# An antibody Fv against the activator of 2-hydroxyglutaryl-CoA dehydratase

The target is the bacterial activator of 2-hydroxyglutaryl-CoA dehydratase, possibly a single domain of it.

Target sequence: MHQFLVGLDIGSTTVKAIVVDAATDKTIWQDYQRHETRQPEKVLEFLRRMEADAGIAAGNTRIFVTGSGGGTIAEMIGAKFVQEVHAVPRRREAPS

Starting Fv, numbered sequentially along each chain: VH: EVQLVESGGGLVQPKGSLKLSCAASGFTFSNYWMNWVRQAPGKGLEWVARIKGKANNYVTYYADSVKDRFTISRDDSQSMLYLQMNNLKTEDTAMYYCVRNGKPYWGQGTSVTVSS VL: DIQMTQSPASLSASVGETVTITCRASGNIYRSLAWFQQKQGKSPQLLVYNANNLADGVPSRFSGSGSGTQYSLKINSLQPEDFGSYYCQHNDPESLTFGGGTKLEIK

In silico complex, binder last:
Amino acid sequence: MHQFLVGLDIGSTTVKAIVVDAATDKTIWQDYQRHETRQPEKVLEFLRRMEADAGIAAGNTRIFVTGSGGGTIAEMIGAKFVQEVHAVPRRREAPS
Amino acid sequence: EVQLVESGGGLVQPKGSLKLSCAASGFTFSNYWMNWVRQAPGKGLEWVARIKGKANNYVTYYADSVKDRFTISRDDSQSMLYLQMNNLKTEDTAMYYCVRNGKPYWGQGTSVTVSS
Amino acid sequence: DIQMTQSPASLSASVGETVTITCRASGNIYRSLAWFQQKQGKSPQLLVYNANNLADGVPSRFSGSGSGTQYSLKINSLQPEDFGSYYCQHNDPESLTFGGGTKLEIK
């Protein structure tokens, strides 16, 4: 089963994200931005763009969240996107 | 290598019908959303229709200008995208492109001319 | 129902000049914006995605910027191969929206 893998890293100043096509092991989407202490808002912006640009959904995607506040962010992702994006493990697992 | 090859264009009279096809290769077709985009001669790009992938239950969307006249569909077993065009108008005259969503790839297009 | 307004519709510039093309959205698109180049007789090709990320193989003289409702594509030191048409695109789960296009001609 081919799936998209998402790595989301919440750093002290930036939010970074990458989407990998699991079948080819190639990056098909990436971004990072300063969050200016608005980490949840930036994560939601990234998720909206990933959905539109990469076609991620609950049934085809695994999301891994790392960094400070990752557990809180993972809970937010699950609550906001439960039908389209899976809640993420609290441990870091980089896709590549 | 990703390839998208459109076919089925041609000359058709107003109120006629035409079915476009797009053969896809080089990627797992069922994972990707697909679009049709058209370009009238000398004009800009206009989105026509979208069909999502298997994980999204193949939900479809249409531009208002083609809604109820055009039907987008796909056959994942053959890696084919289709556009059924009914009740054609002269305004539908354009080059029609098959476009993969995500990291986008465009076919070379197939020409549709609607003229009396 | 996001509308994209692209300007200018046409632009003449000399090799070596710097040009800027702009795109305005009718509402916040949260940097969900791409730029495409279309050379005459060819299919469009991706230049920029996520407002400011260059696609693979795109020369560094191209750059994108913007947030909210206002976005720009800048081409530094124009080369002969840069002439053609440019389109901004907003990608939304339910639709794609293109700007009206900018035709870039050498003069």
């Amino acid at each position: 089963m081919h799936q998209f893998l998402v790595g989301l890293d919440i750093g002290s100043t930036t939010v970074k994200a990458i989407v990998v096509d699991a079948a080819t092991d190639k990056t098909i989407w990436q971004d990072y931005q300063r969050h200016e202490t608005r980490q949840p808002e930036k994560v939601l912006e990234f998720l909206r763009r990933m959905e539109a640009d990469a076609g991620i959904a609950a049934g085809n995607t695994r999301i891994f969240v790392t960094g400070s506040g990752g557990g809180t962010i993972a809970e937010m992702i699950g609550a906001k996107f439960v039908q389209e994006v899976h809640a993420v493990p609290r441990r870091r697992e980089a896709p590549s | 290598e990703v390839q998208l090859v459109e076919s089925g264009g041609g000359l058709v009279q107003p109120k006629g019908s035409l079915k476009l096809s797009c053969a896809a290769s080089g990627f797992t077709f069922s994972n990707y959303w697909m679009n049709w985009v058209r370009q009238a001669p000398g004009k800009g790009l206009e989105w026509v229709a979208r069909i999502k992938g298997k994980a999204n239950n193949y939900v479809t969307y249409y531009a208002d200008s083609v809604k109820d006249r055009f039907t987008i569909s796909r056959d994942d077993s053959q890696s084919m995208l289709y556009l059924q065009m009914n009740n054609l108008k002269t305004e539908d005259t354009a080059m029609y492109y098959c476009v993969r969503n995500g990291k986008p790839y465009w076919g070379q297009g197939t020409s549709v001319t609607v003229s009396s | 129902d996001i509308q994209m307004t692209q300007s200018p519709a046409s632009l003449s510039a000399s090799v070596g000049e710097t040009v800027t093309i702009t795109c305005r959205a009718s509402g916040n698109i949260y940097r969900s914006l791409a730029w495409f180049q279309q050379k005459q007789g060819k299919s469009p090709q991706l230049l920029v995605y996520n407002a400011n990320n260059l696609a693979d193989g795109v020369p560094s003289r191209f750059s994108g910027s913007g947030s909210g409702t206002q976005y720009s594509l800048k081409i530094n030191s124009l080369q002969p191969e840069d002439f053609g048409s440019y389109y901004c695109q907003h990608n939304d789960p339910e639709s794609l929206t293109f700007g009206g296009g900018t035709k870039l001609e050498i003069k």

All structures and binding changes here are computational predictions, not observations.

## The loops facing target A52, F4 and R49

Predicted binding after light P93L is worse than that of the starting design, which remains the working design. Light P93 rests against target A52. The leucine cannot be placed reliably, but its longer, branched side chain may be too bulky for this part of CDR-L3.

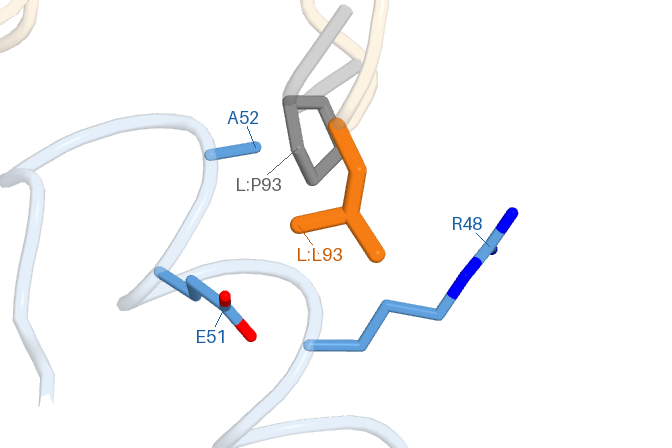
Light P93L near target R48, E51 and A52, with the old side chain gray, the new one orange and target residues blue. In every panel, a dashed line is a polar contact in that particular model; only those that persist from model to model count as bonds in the text.

Per the model, heavy N31D, heavy Y32H and light Y30N together probably impair recognition severely. Originally, both heavy residues lie against target F4, and heavy Y32 hydrogen-bonds to target D21. Light Y30 leans on target E45 and makes a hydrogen bond involving backbone with target R49. Shrinking both tyrosines and putting a charge beside a phenyl ring could each be costly, but the variant's geometry is uncertain and no single substitution can be blamed.

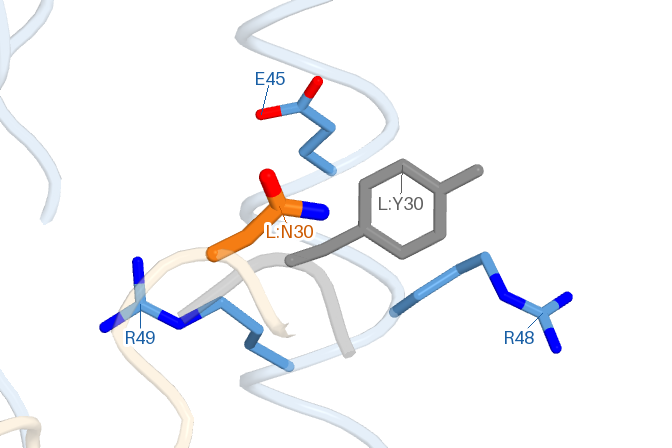
Light Y30N with target E45, R48 and R49.

Heavy Y32F on its own gives a likely looser binder than the working design. Its position is unresolved, but the chemistry is simple: phenylalanine keeps a ring for target F4 and lacks the hydroxyl that bonds to target D21. That hydroxyl probably matters.

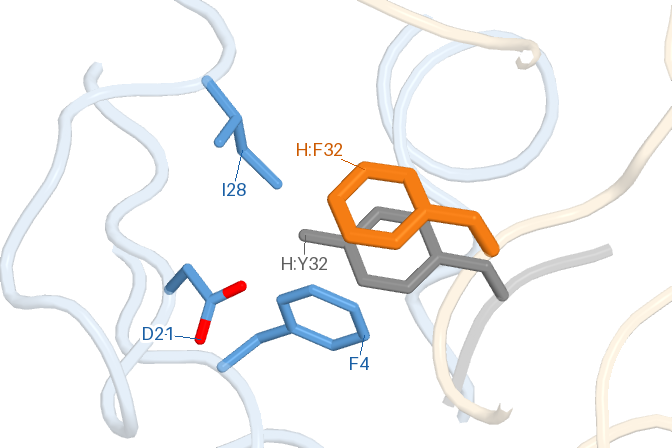
Heavy Y32F with target F4, D21 and I28.

With heavy Y32F, light R31K and light D92E combined, predicted affinity sinks far below that of the working design. Light R31 forms a salt bridge with target D31 and contacts target Q33 and R49, despite sharing the latter's charge. Light D92 only grazes target A52. No dependable structure emerges. The drop exceeds that of heavy Y32F alone, suggesting an added cost from one or both light substitutions; lysine, for instance, lacks arginine's broad, flat bonding group.

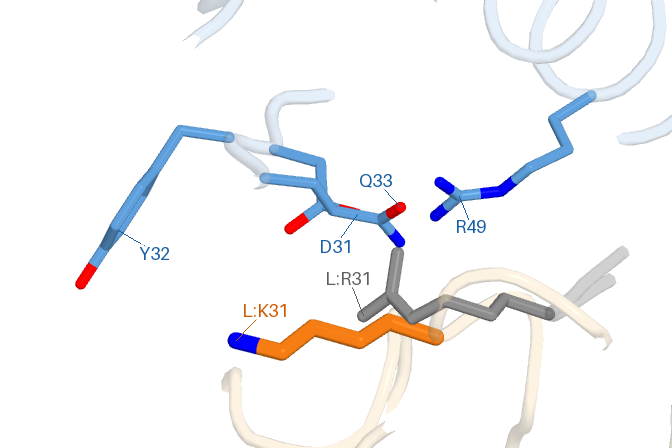
Light R31K with target D31, Y32, Q33 and R49.

## The heavy loops and light CDR-L2

The heavy N101T variant's affinity is estimated to be much lower than that of the working design. Heavy N101, in CDR-H3, hydrogen-bonds to the backbone of target A52, a helix residue. Threonine is shorter and branches close to the main chain, so it may fail to reach that partner, though its placement is unknown.

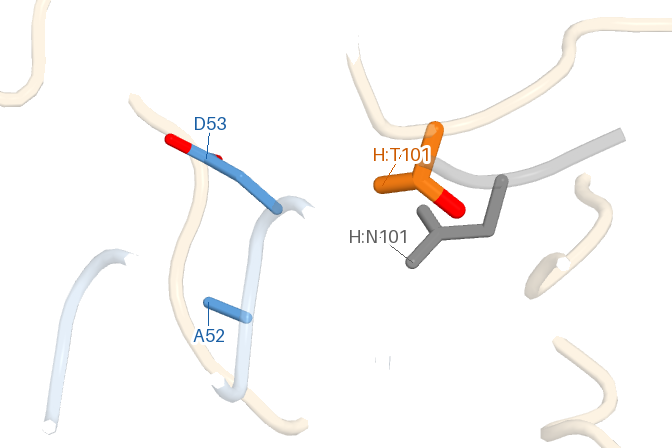
Heavy N101T with target A52 and D53.

Introduced into the working design, heavy T28Q is predicted to loosen binding. Heavy T28, in CDR-H1, merely brushes target A23, and the glutamine has no trustworthy placement. The contacts do not explain the loss.

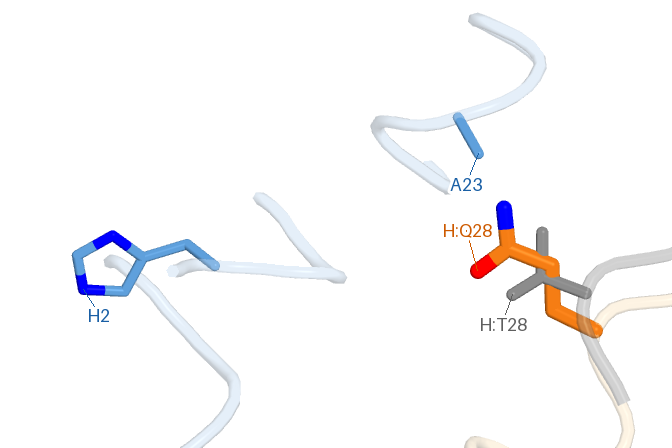
Heavy T28Q with target H2 and A23.

Computed binding after heavy Y32M is worse than that of the working design. Methionine offers flexible hydrophobic surface, but has neither tyrosine's ring for target F4 nor its hydroxyl for target D21. Its contacts are unresolved, yet the result agrees with phenylalanine's: hydrophobicity alone seems insufficient here.

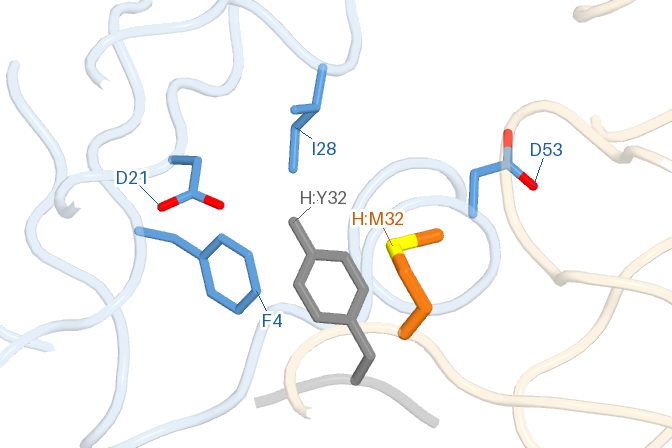
Heavy Y32M with target F4, D21, I28 and D53.

Heavy N31G, light N50F and light D92V together are expected to impair recognition greatly. Glycine removes the side chain lying against target F4, and valine replaces an acid that hardly meets target A52. Light N50 hydrogen-bonds to target W29, R49 and the Q30 backbone, and sits against target W29 and D31. A phenyl ring could crowd that space, but with several changes and no reliable structure, the cause stays open.

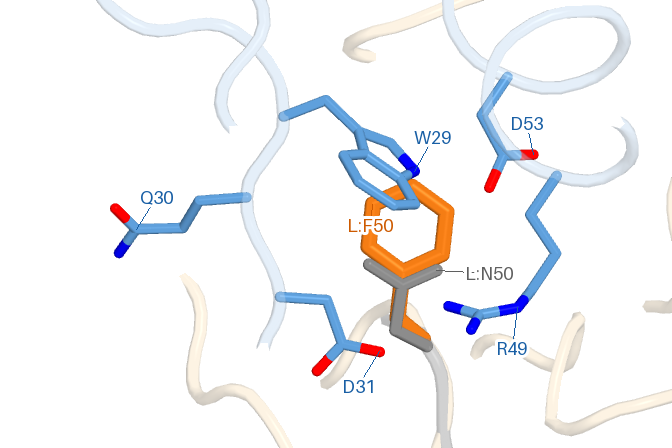
Light N50F, laid onto the earlier design's pose, with target W29, Q30, D31, R49 and D53.

Heavy T28K likely gives a far looser binder than the working design. The threonine's faint contact with target A23 does not account for this, and the lysine's contacts are unknown. Since glutamine also fares poorly, long, flexible side chains may suit this position badly.

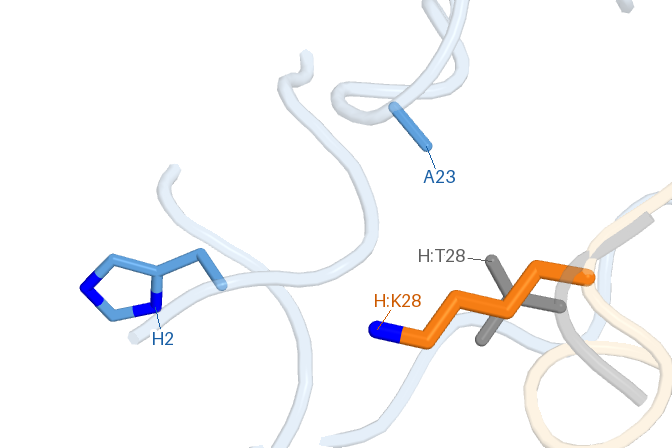
Heavy T28K with target H2 and A23.

## The heavy chain at target I28 and F4

With heavy K103L, predicted affinity rises above that of the working design, and the substitution is carried forward. The CDR-H3 lysine only skims target I28 and D53, whereas leucine settles against I28. A hydrophobic partner for this strand residue seems worth more than a charge with no salt bridge. Elsewhere, light N50 loses its contact with target D31.

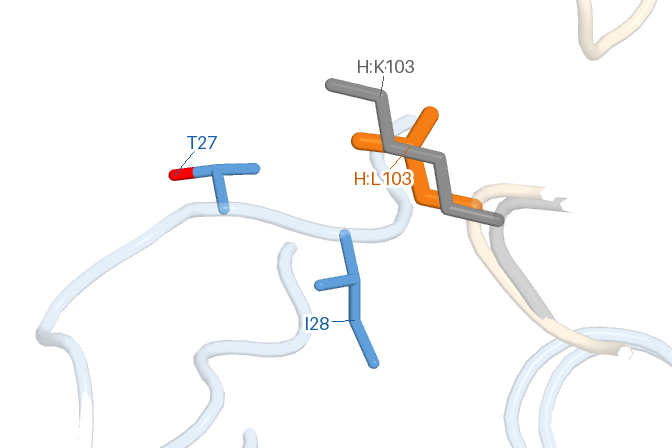
Heavy K103L with target T27 and I28.

In this new background, heavy Y32F has a lower estimated affinity than the working design and is not kept. The tyrosine here contacts target F4 and I28 and hydrogen-bonds to D21; phenylalanine retains only the F4 contact. Heavy N31 gains a hydrogen bond to target Q3, which apparently does not compensate. This supports the idea that the hydroxyl helps anchor the ring.

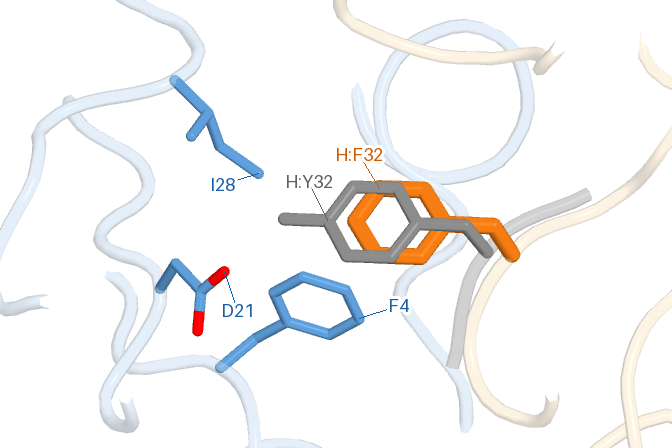
Heavy Y32F with target F4, D21 and I28.

Built into the working design, heavy N31A is predicted to tighten binding, and it is retained. Asparagine lies against target F4, while alanine contacts both F4 and Q3. Heavy T28 also comes to rest on target Q3, although light R31 loses touch with target Q33. A small methyl group may let CDR-H1 sit closer without burying a polar group. Aspartate and glycine appear here only in combinations, so their individual effects remain unknown.

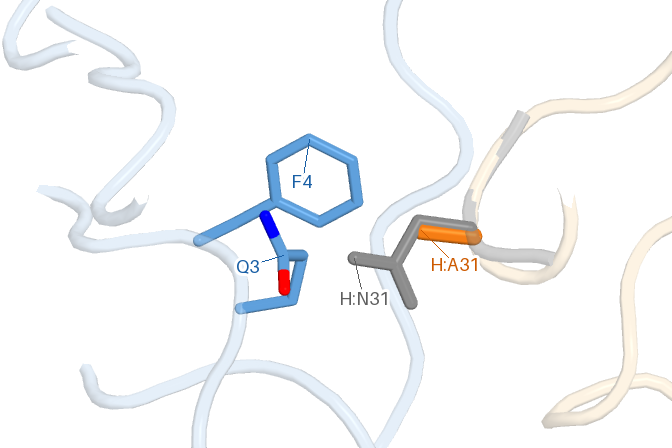
Heavy N31A with target Q3 and F4.

## The CDR3 loops and light CDR-L2

Modelled binding after light P93G is better than that of the working design, so the glycine stays. It makes less contact with target A52 than proline does, while light R31 regains target Q33. The local contacts do not explain the gain. Given leucine's poorer result, CDR-L3 may benefit from less bulk or a freer backbone here.

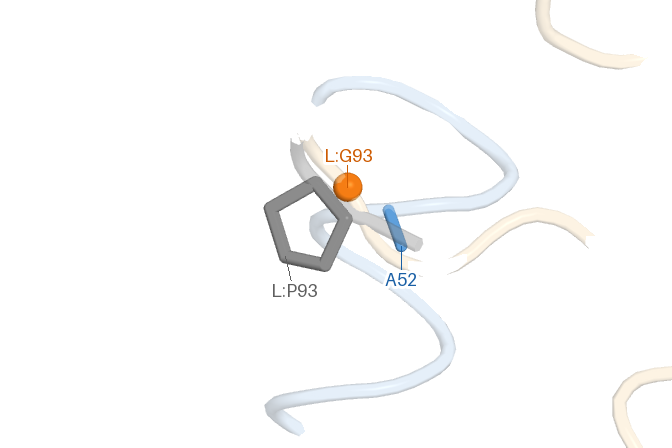
Light P93G with target A52.

Per the model, heavy L103Y, heavy Y105R and light D92N together probably enhance recognition, and all three enter the working design. Heavy Y103 lies against target I28, as leucine does. Neither residue at heavy 105 holds a steady target contact, and light N92 grazes target A52 just as the aspartate does. Elsewhere, light N50 recovers a hydrogen bond to target W29. The broader ring or the more positive net charge could help, but no substitution can be credited individually.

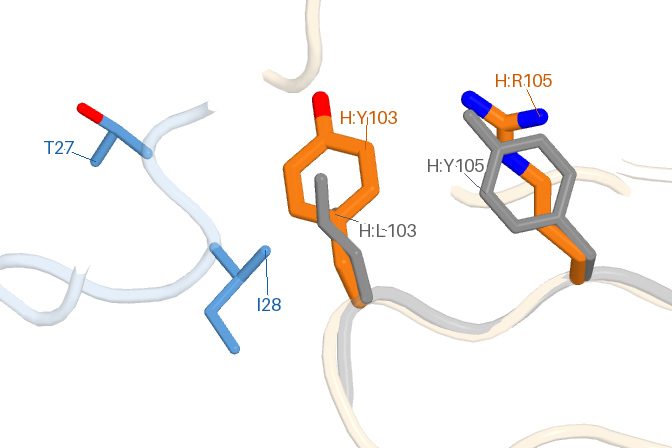
Heavy L103Y and Y105R with target T27 and I28.

Light N50V is predicted to bind on par with the working design, which keeps its asparagine. Valine gives up the hydrogen bonds to target W29, R49 and the Q30 backbone, but sits against target W29 and D31. Light Y49 gains a hydrogen bond to target Q30, light Y30 meets target R49 and heavy Y103 reaches target K26, while light N91 loses its packing against target A52. These exchanges seem to balance, suggesting that a compact nonpolar residue can stand in for the amide.

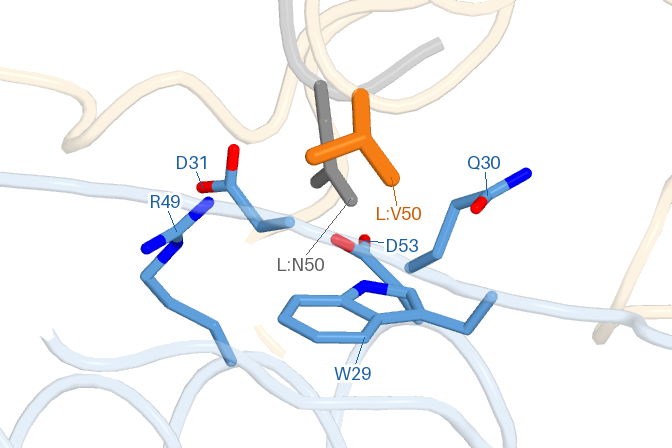
Light N50V with target W29, Q30, D31, R49 and D53.

With light N91K, computed affinity falls below that of the working design, and the substitution is dropped. The asparagine rests on target A52 and hydrogen-bonds to its backbone. Lysine shifts both interactions to target D53, without forming a salt bridge. Heavy N101 also gains a bond to the target D53 backbone, but light N50 loses its bond to target W29. The longer side chain probably overshoots a site that fits a short amide.

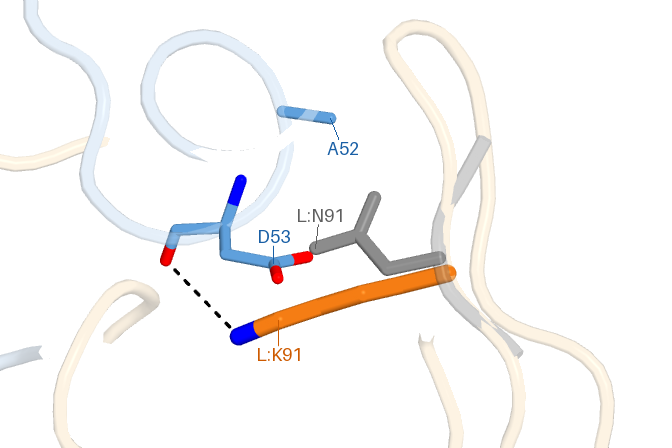
Light N91K with target A52 and D53.

## What this target wants

The best design carries heavy N31A, K103Y and Y105R with light D92N and P93G. It is predicted to bind far better than the starting Fv, with a confidently modelled interface.

Final sequence: VH: EVQLVESGGGLVQPKGSLKLSCAASGFTFSAYWMNWVRQAPGKGLEWVARIKGKANNYVTYYADSVKDRFTISRDDSQSMLYLQMNNLKTEDTAMYYCVRNGYPRWGQGTSVTVSS VL: DIQMTQSPASLSASVGETVTITCRASGNIYRSLAWFQQKQGKSPQLLVYNANNLADGVPSRFSGSGSGTQYSLKINSLQPEDFGSYYCQHNNGESLTFGGGTKLEIK

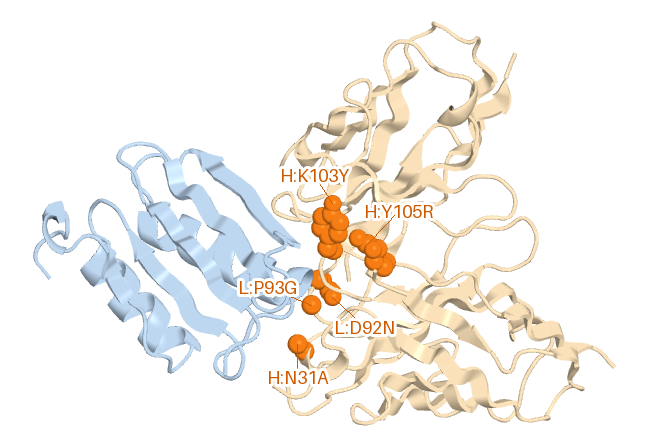
The final complex, with the target pale blue, the binder pale orange and side chains that differ from the start as orange spheres.

Around target Q3, F4, D21 and I28, the predictions favor close packing with polar anchors. Heavy 32 needs tyrosine, whose ring meets target F4 and I28 while its hydroxyl bonds to D21. Heavy 31 does well with alanine, and heavy 103 with a hydrophobic side chain, leucine or tyrosine, against target I28. Heavy T28 is best kept, and in the final model it hydrogen-bonds to target Q3.

At the helix bearing target A52, the predictions favor asparagines at heavy 101 and light 91, both bonding to the A52 backbone, with glycine nearby at light 93. Heavy W33 covers target E51, A52 and G55, and heavy G102 bonds backbone to backbone with target D53, though neither is varied here.

Along the strand at target W29 to D31, compact asparagine or valine serves at light 50. Light R31 supplies the salt bridge to target D31, and light Y30 holds target E45 and R49; neither is tested alone.

The predictions argue against removing the hydroxyl at heavy 32, replacing heavy N101 with threonine, or putting longer side chains at heavy 28, light 91 or light 93.